Side-chain changes in a minibinder against a HipA domain protein

The target was a bacterial HipA N-terminal subdomain 1 domain-containing protein.

Target sequence: MEEEALRAEVRCLEKKAGVLTKSREGFEFVYDPAYLADPEARPISLSMPLRSQKYESSRLFSFFDGLLPEGWLLELICATAKIDKNDKFRLLLHTGRDPIGAVSVRPLERNRP

Starting binder sequence: PSEEERERERKRRPIKVSRKELDELEDKAKKVYAKYKKLGEKYAPLKKRFIRALVIIEKAKRNAGRLTVGAIDKVRKVIEENQ

Predicted starting complex, target first:
């Protein structure tokens, strides 16, 4: 049975750094090859050094998890946006597009007509 | 560089905002949000903008007051326009 995987573009300093994917099995992050080729590229986090091999985890990577809302604000967002509080990927997409630093996250548009 | 490029560069610059100012901005944003919450669902787009401002403030508080000029501008603008 094929489940639709959710994908997000992760940007660093407005450049595409990689793709974060959510599937039934967990999370994957892969740096973009063009980003890795850039000599000025920085890792999105010290916990996720630059490499070509994908990162895999059953849980959302701690860097991204730290970007999520908590407490009262989490409850407000879940109520207003109709997001399940356990759906960390959707929460990340909802709150990650307004970065206060170098890294932002937005939905990945796969199809080009 | 074009004016658009200069503005994008300005918005990326780091800035530090004091905890006191962040607390004041948060209080203002909560008060304005509460006002629009009473007015019902027809103001949903405005509620979303205030929620985004609250998210930025929370992130800045967790980052020792450090954020970008663009991020704090978004917060100040939405509050100023709706007080």
């Amino acid at each position: 049975m094929e489940e639709e995987a959710l994908r997000a573009e992760v940007r660093c300093l407005e450049k595409k750094a990689g793709v974060l994917t959510k599937s039934r099995e967990g999370f994957e992050f892969v740096y973009d090859p063009a980003y890795l080729a850039d000599p000025e590229a920085r890792p999105i986090s010290l916990s996720m050094p630059l490499r070509s091999q994908k990162y895999e985890s059953s849980r959302l990577f701690s860097f991204f998890d730290g970007l999520l809302p908590e407490g009262w604000l989490l409850e407000l967002i879940c109520a207003t946006a109709k997001i399940d509080k356990n759906d960390k990927f959707r929460l990340l997409l909802h709150t990650g597009r307004d970065p206060i630093g170098a890294v932002s996250v937005r939905p990945l548009e796969r199809n080009r007509p | 560089p074009s004016e658009e490029e200069r503005e994008r560069e300005r918005k990326r610059r780091p800035i530090k905002v004091s905890r006191k100012e962040l607390d004041e901005l948060e209080d203002k944003a909560k008060k304005v949000y509460a006002k629009y919450k009473k007015l019902g669902e027809k103001y949903a787009p405005l509620k979303k903008r205030f929620i985004r401002a609250l998210v930025i403030i929370e992130k800045a508080k967790r980052n020792a007051g450090r954020l970008t000029v663009g991020a704090i501008d978004k917060v100040r603008k939405v509050i100023e326009e709706n007080q």

All structures and binding changes described here were predicted by computation, and none was measured.

The first step made the binder changes I51->S/R52->K in helix 3. I51 had rested against target L76, I77 and T80, while R52 formed a salt bridge with target D98. The pair was predicted to be strongly deleterious, leaving the starting design as the incumbent, the best so far. No reliable bound structure emerged. Losing a hydrophobic side chain at 51 was a plausible cause, though neither change was tested alone.

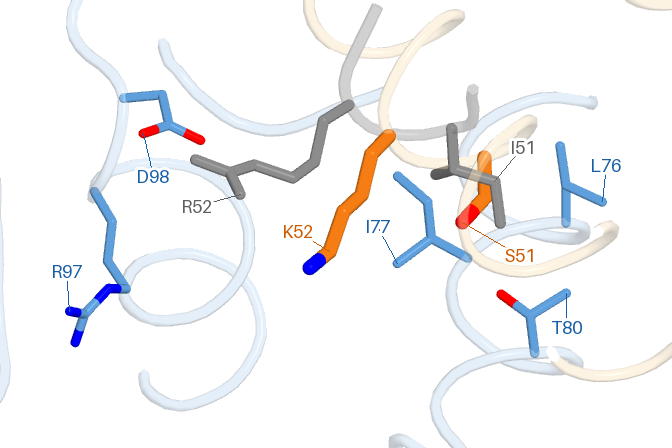
I51->S/R52->K beside target L76, I77, T80 and D98, with old side chains in gray, new ones in orange and target residues in blue. Dashes in these pictures mark polar contacts in a single prediction; only those that persist from model to model count as bonds in the text.

Next, I56->R replaced a binder isoleucine that lay against target D98. The predicted effect was neutral, and the change was not kept. Arginine added a salt bridge with D98, but binder K74 lost its own, and binder L67 and T68 lost contact with target I100. The gains and losses may have cancelled.

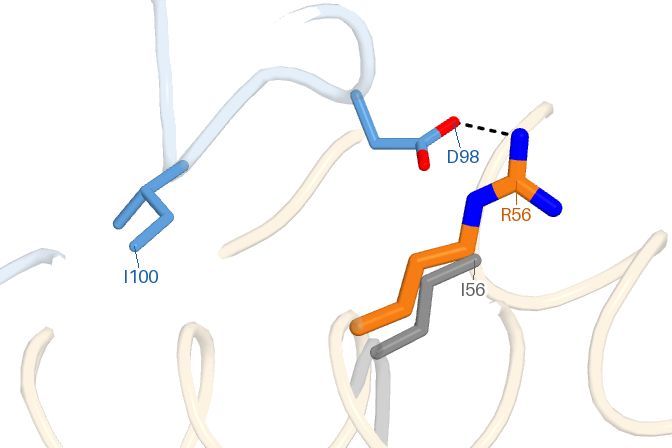
I56->R with target D98 and I100.

In L54->F/A64->G, the binder's leucine had touched target W72 and L73, whereas the loop alanine had no stable contact. This step was expected to enhance affinity and became the incumbent. F54 kept both contacts and reached target L76. Binder E26 also met W72, although binder T68 lost its backbone hydrogen bond to target I100. The aromatic ring probably covered the hydrophobic helix surface more fully, but the glycine may also have contributed.

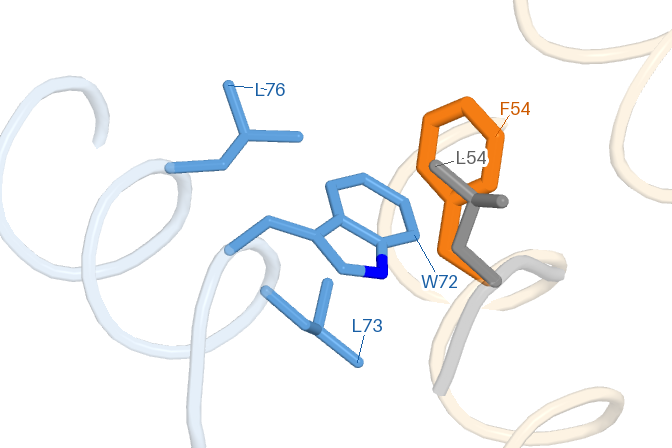
L54->F with target W72, L73 and L76.

F54->W/R62->F altered the binder's ring on target W72, L73 and L76, along with an arginine that hydrogen-bonded to the backbone of target G66 and L68. A large reduction in affinity was predicted, and the incumbent stayed. The binder could not be placed with confidence. Tryptophan may have been too bulky, and phenylalanine cannot donate the arginine's hydrogen bonds, so either could have been responsible.

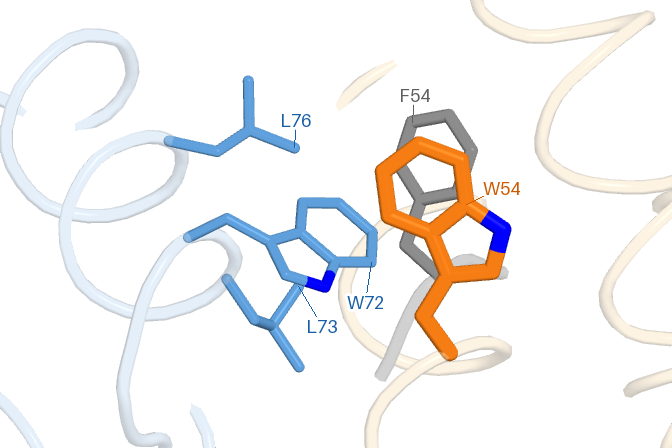
F54->W with target W72, L73 and L76.

Binder N63 only grazed target I100 before the step N63->L. The change was predicted to be neutral and was set aside. Leucine did settle against I100, which suggested that a little more nonpolar contact at this spot was worth little.

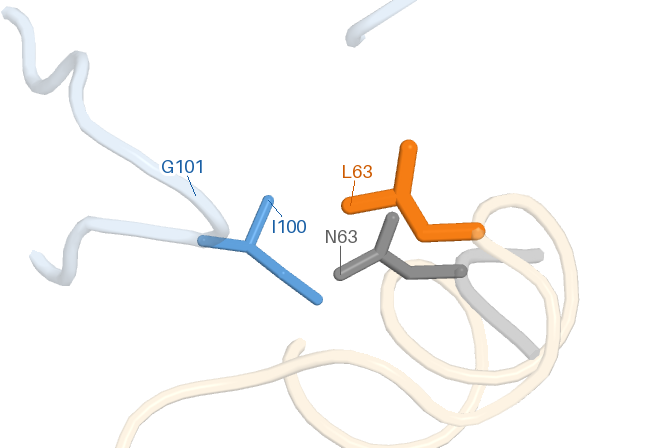
N63->L near target I100 and G101.

Y33->W/I51->F enlarged two binder residues: Y33 in helix 2, which touched target L76, and I51, then touching target I77 and T80. The combination was expected to reduce affinity sharply and was dropped. It gave no trustworthy complex to inspect. Two larger rings might have crowded the same target helix, though their separate effects were unknown.

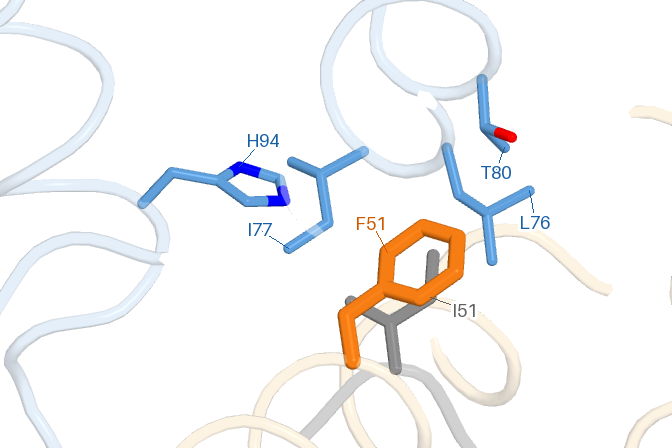
I51->F among target L76, I77, T80 and H94.

E58->K reversed the charge of a binder residue lying against target L73. It was predicted to be deleterious, so glutamate stayed. Lysine still touched L73, while binder I51 regained target L76 and binder E26 lost target W72. A positive charge might have seemed well suited to nearby target E70, but no salt bridge appeared, and the contacts did not clearly explain the decline.

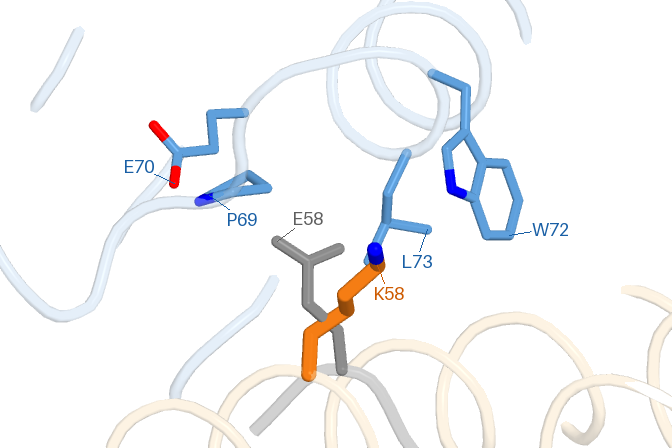
E58->K near target P69, E70, W72 and L73.

With F54->I, a branched aliphatic side chain replaced the binder's ring spanning target W72, L73 and L76. Affinity was expected to fall, and phenylalanine was retained. Isoleucine reached only W72 and L73, and binder E26 again left W72. Contacts recovered by binder I51, V55 and T68 apparently did not compensate. This single change supported the idea that the ring's reach and flat face mattered.

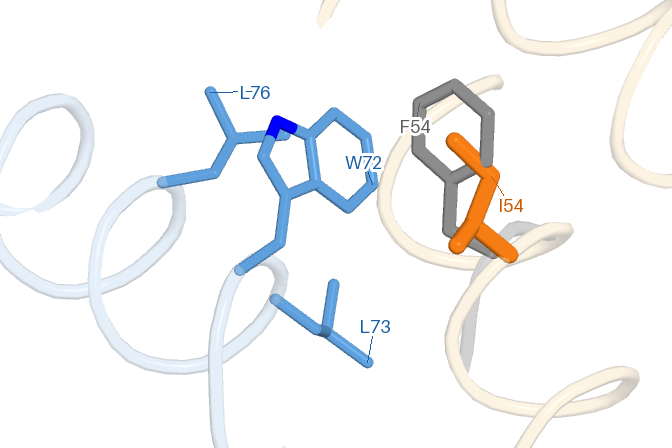
F54->I with target W72, L73 and L76.

R62->K kept the positive charge of the binder residue that hydrogen-bonded to the backbone of target G66 and L68. Predicted to be beneficial, it joined the incumbent. Lysine preserved those bonds and formed a salt bridge with target E70, which arginine had made in the starting design but had since lost. Its compact charged tip may have served the backbone carbonyls and the carboxylate together more easily.

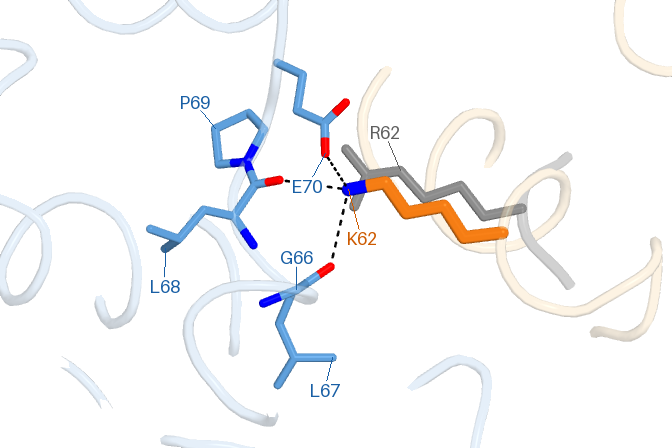
R62->K beside target G66, L68 and E70.

The step A60->I/L67->E changed two binder residues at target I100, which A60 merely brushed and L67 pressed against. The pair was expected to reduce affinity and was not carried forward. I60 remained a marginal contact, while E67 kept touching I100 and added a hydrogen bond to the backbone of target G101. The cost of stripping water from a charge beside a hydrophobic residue may have outweighed that bond, though I60 could have shared the blame.

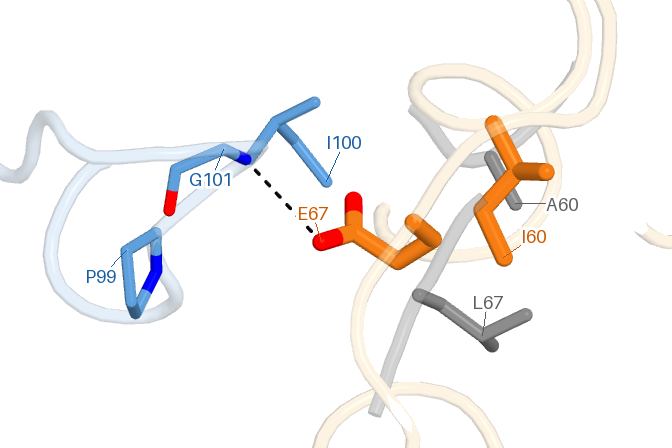
A60->I/L67->E near target P99, I100 and G101.

E58->S/K59->R changed adjacent binder residues. E58 had touched target L73 and hydrogen-bonded to the backbone of target E70, close to its like charge. K59 had bonded to the backbone of target T95 and D98 and leaned on target I100. The prediction was neutral, and the incumbent stood. Serine lost the bond and most of the L73 contact, whereas arginine added bonds to the target L67 backbone and the T95 side chain. One change may have offset the other.

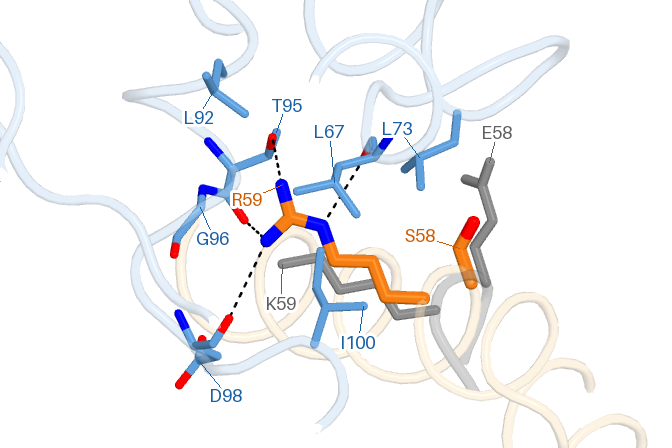
E58->S/K59->R with target L67, L73, T95, D98 and I100.

In F54->A/E58->R, the binder exchanged its ring on target W72, L73 and L76 and its glutamate at target E70 and L73. The result was predicted to be highly deleterious and was discarded. No convincing binding arrangement was found. Both a smaller residue at 54 and a positive charge at 58 had been unfavorable separately, so both changes plausibly contributed.

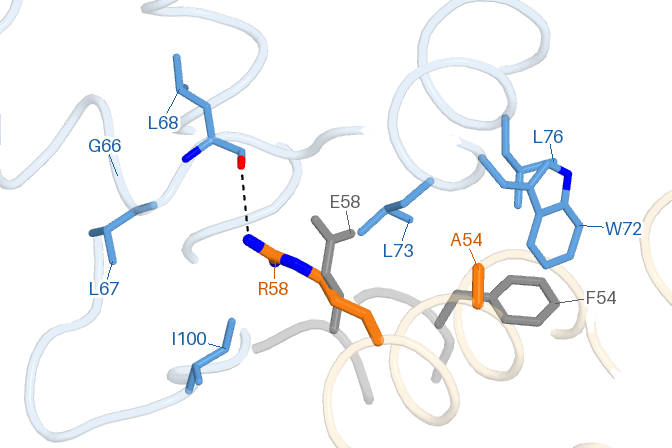
F54->A/E58->R near target L68, W72, L73 and L76.

T68->F replaced a threonine in the binder's second strand that by then had no persistent target contact. The change was expected to enhance affinity and was adopted. F68 lay against target L13, I100, G101 and A102, and its backbone hydrogen bond with I100 returned. Binder R52 and I56 also closed against target D98. The ring probably covered unused loop surface and helped hold the strand in place for backbone pairing.

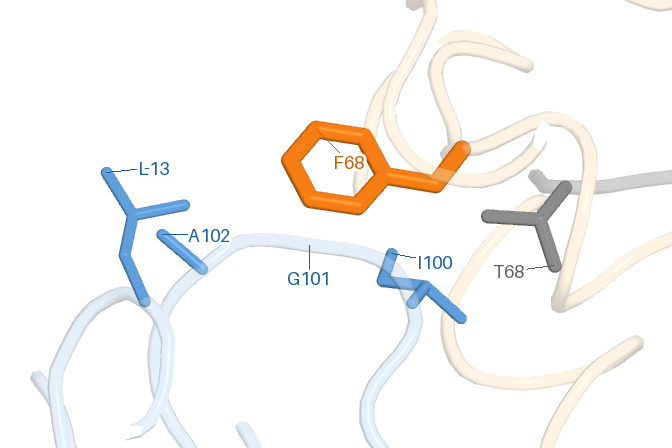
T68->F with target L13, I100, G101 and A102.

Before E26->K/K59->S, binder E26 touched target W72, while binder K59 touched target L67 and I100 and bonded to the backbone of target T95 and D98. This step was predicted to be deleterious and was rejected. K26 still met W72, but S59 kept only I100, and binder I51, F54 and E58 each gave up an interaction. Serine was probably too short to reach the backbone carbonyls, although the charge reversal at 26 could also have mattered.

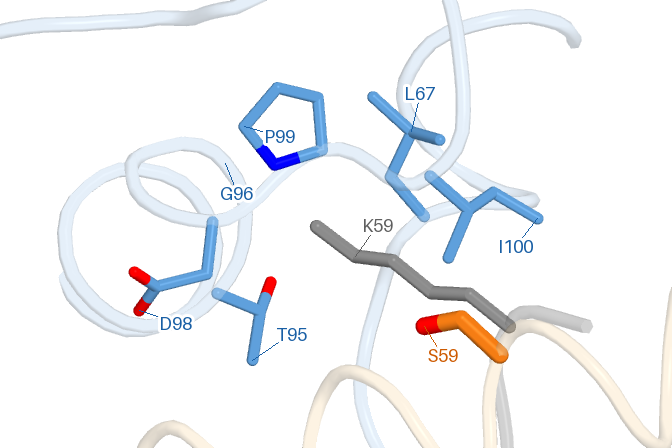
K59->S beside target L67, T95, D98 and I100.

K62->Y exchanged the binder lysine that linked the backbone of target G66 and L68 with the charge of target E70. The change was expected to reduce affinity, so lysine remained. Tyrosine lay against E70 and hydrogen-bonded to it, but the salt bridge and backbone bonds were gone. The site appeared to prefer a flexible, positive donor, consistent with the earlier variant containing F62.

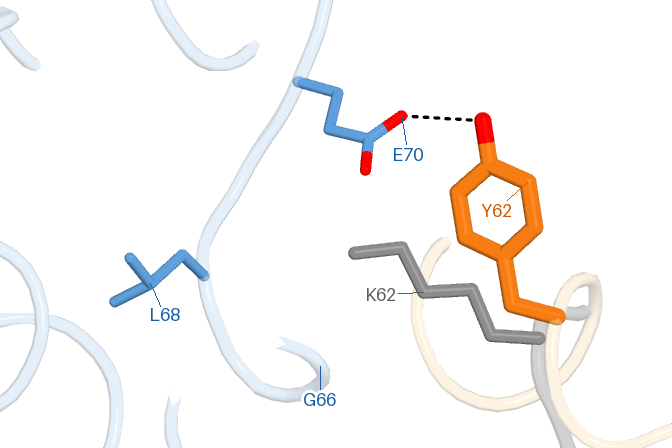
K62->Y with target G66, L68 and E70.

V32->L/K47->L placed leucines in binder helices 2 and 3, where neither old residue had a lasting target contact. The pair was predicted to be beneficial and became the incumbent. Neither leucine engaged the target, and binder F68 lost its packing against target I100, so the contacts did not explain the gain. Leucine favors helices and might have steadied the binder's fold.

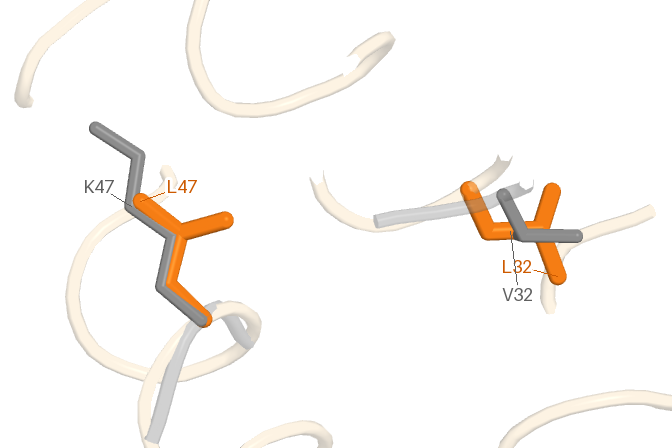
V32->L/K47->L in the binder, with no target residue near enough to be drawn.

R12->W/I51->D involved binder R12, which touched target L13 and bonded to its backbone, and binder I51 on target L76, I77 and T80. Affinity was expected to drop steeply, and neither change was kept. W12 touched target L13 and E14 without the hydrogen bond. D51 made only a hydrogen bond to T80, while binder K74 regained its salt bridge with target D98. Putting a carboxylate on a largely nonpolar patch was a likely penalty, though it could not be separated from the change at 12.

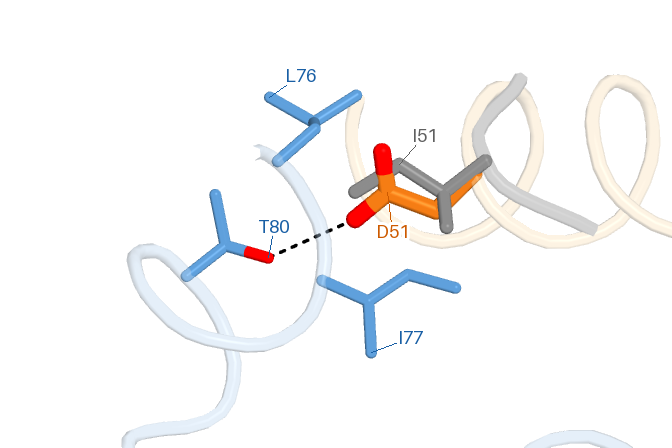
I51->D with target L76, I77 and T80.

I51->M/R52->Y changed the binder's isoleucine on target L76, I77 and T80 and the arginine salt-bridged to target D98. The step was predicted to be severely deleterious, and the incumbent was unchanged. Methionine missed T80, and tyrosine touched D98 with a hydrogen bond in place of the salt bridge. Binder K59, N63 and F68 also lost contacts. A poorer fit, the missing charge or both may have loosened the wider interface.

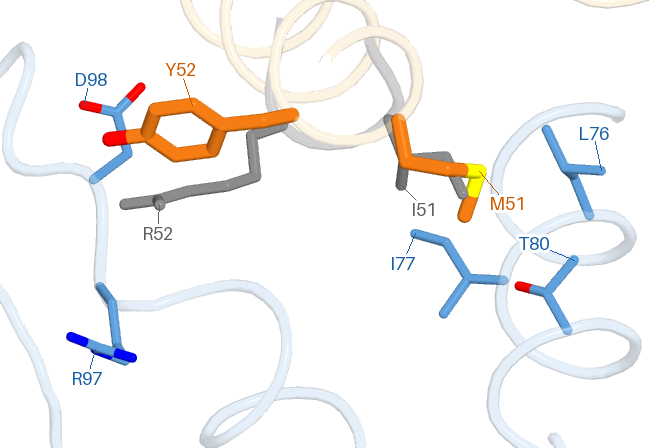
I51->M/R52->Y beside target L76, I77, T80 and D98.

The best design overall carried V32->L/K47->L/L54->F/R62->K/A64->G/T68->F. Its interface was modelled with confidence, and together the changes were expected to enhance affinity greatly over the start.

Final binder sequence: PSEEERERERKRRPIKVSRKELDELEDKAKKLYAKYKKLGEKYAPLLKRFIRAFVIIEKAKKNGGRLFVGAIDKVRKVIEENQ

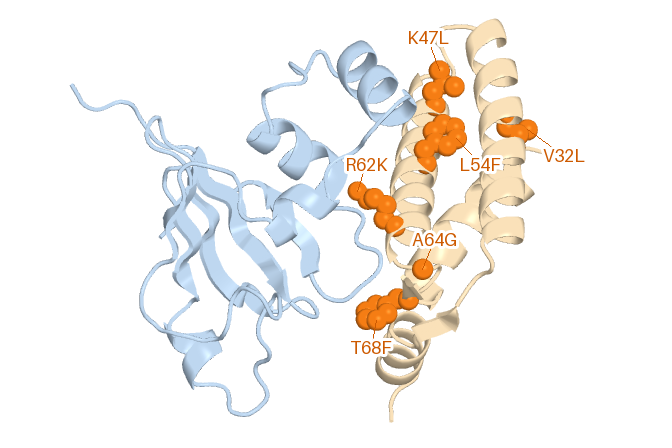
The whole final complex, with the target in pale blue, the binder in pale orange and side chains that differ from the start as orange spheres.

Against this target, the predictions favored hydrophobic cover on two surfaces. On the target helix bearing W72, L73, L76, I77 and T80, they favored phenylalanine at binder position 54 and isoleucine at 51, flanked by binder E26, K30 and Y33. On the target loops around L13 and I100 to A102, they favored phenylalanine at binder position 68, with leucine retained at 67.

The favored polar contacts came from long, positive binder side chains: lysine at 62 for target E70 and the G66 and L68 backbone, lysine or perhaps arginine at 59 for the target T95 and D98 backbone, and arginine at 52 for the charge of target D98. Away from the interface, the predictions also favored the binder's leucine pair at 32 and 47.

Single binder changes argued against isoleucine at 54, lysine at 58 and tyrosine at 62. Paired changes cautioned, less specifically, against a short residue at 59, an acid at 67, alanine or tryptophan at 54, and every replacement tried at 51. Extra contacts at 56 and 63 brought no predicted benefit, so a new contact was best judged together with what happened across the rest of the interface.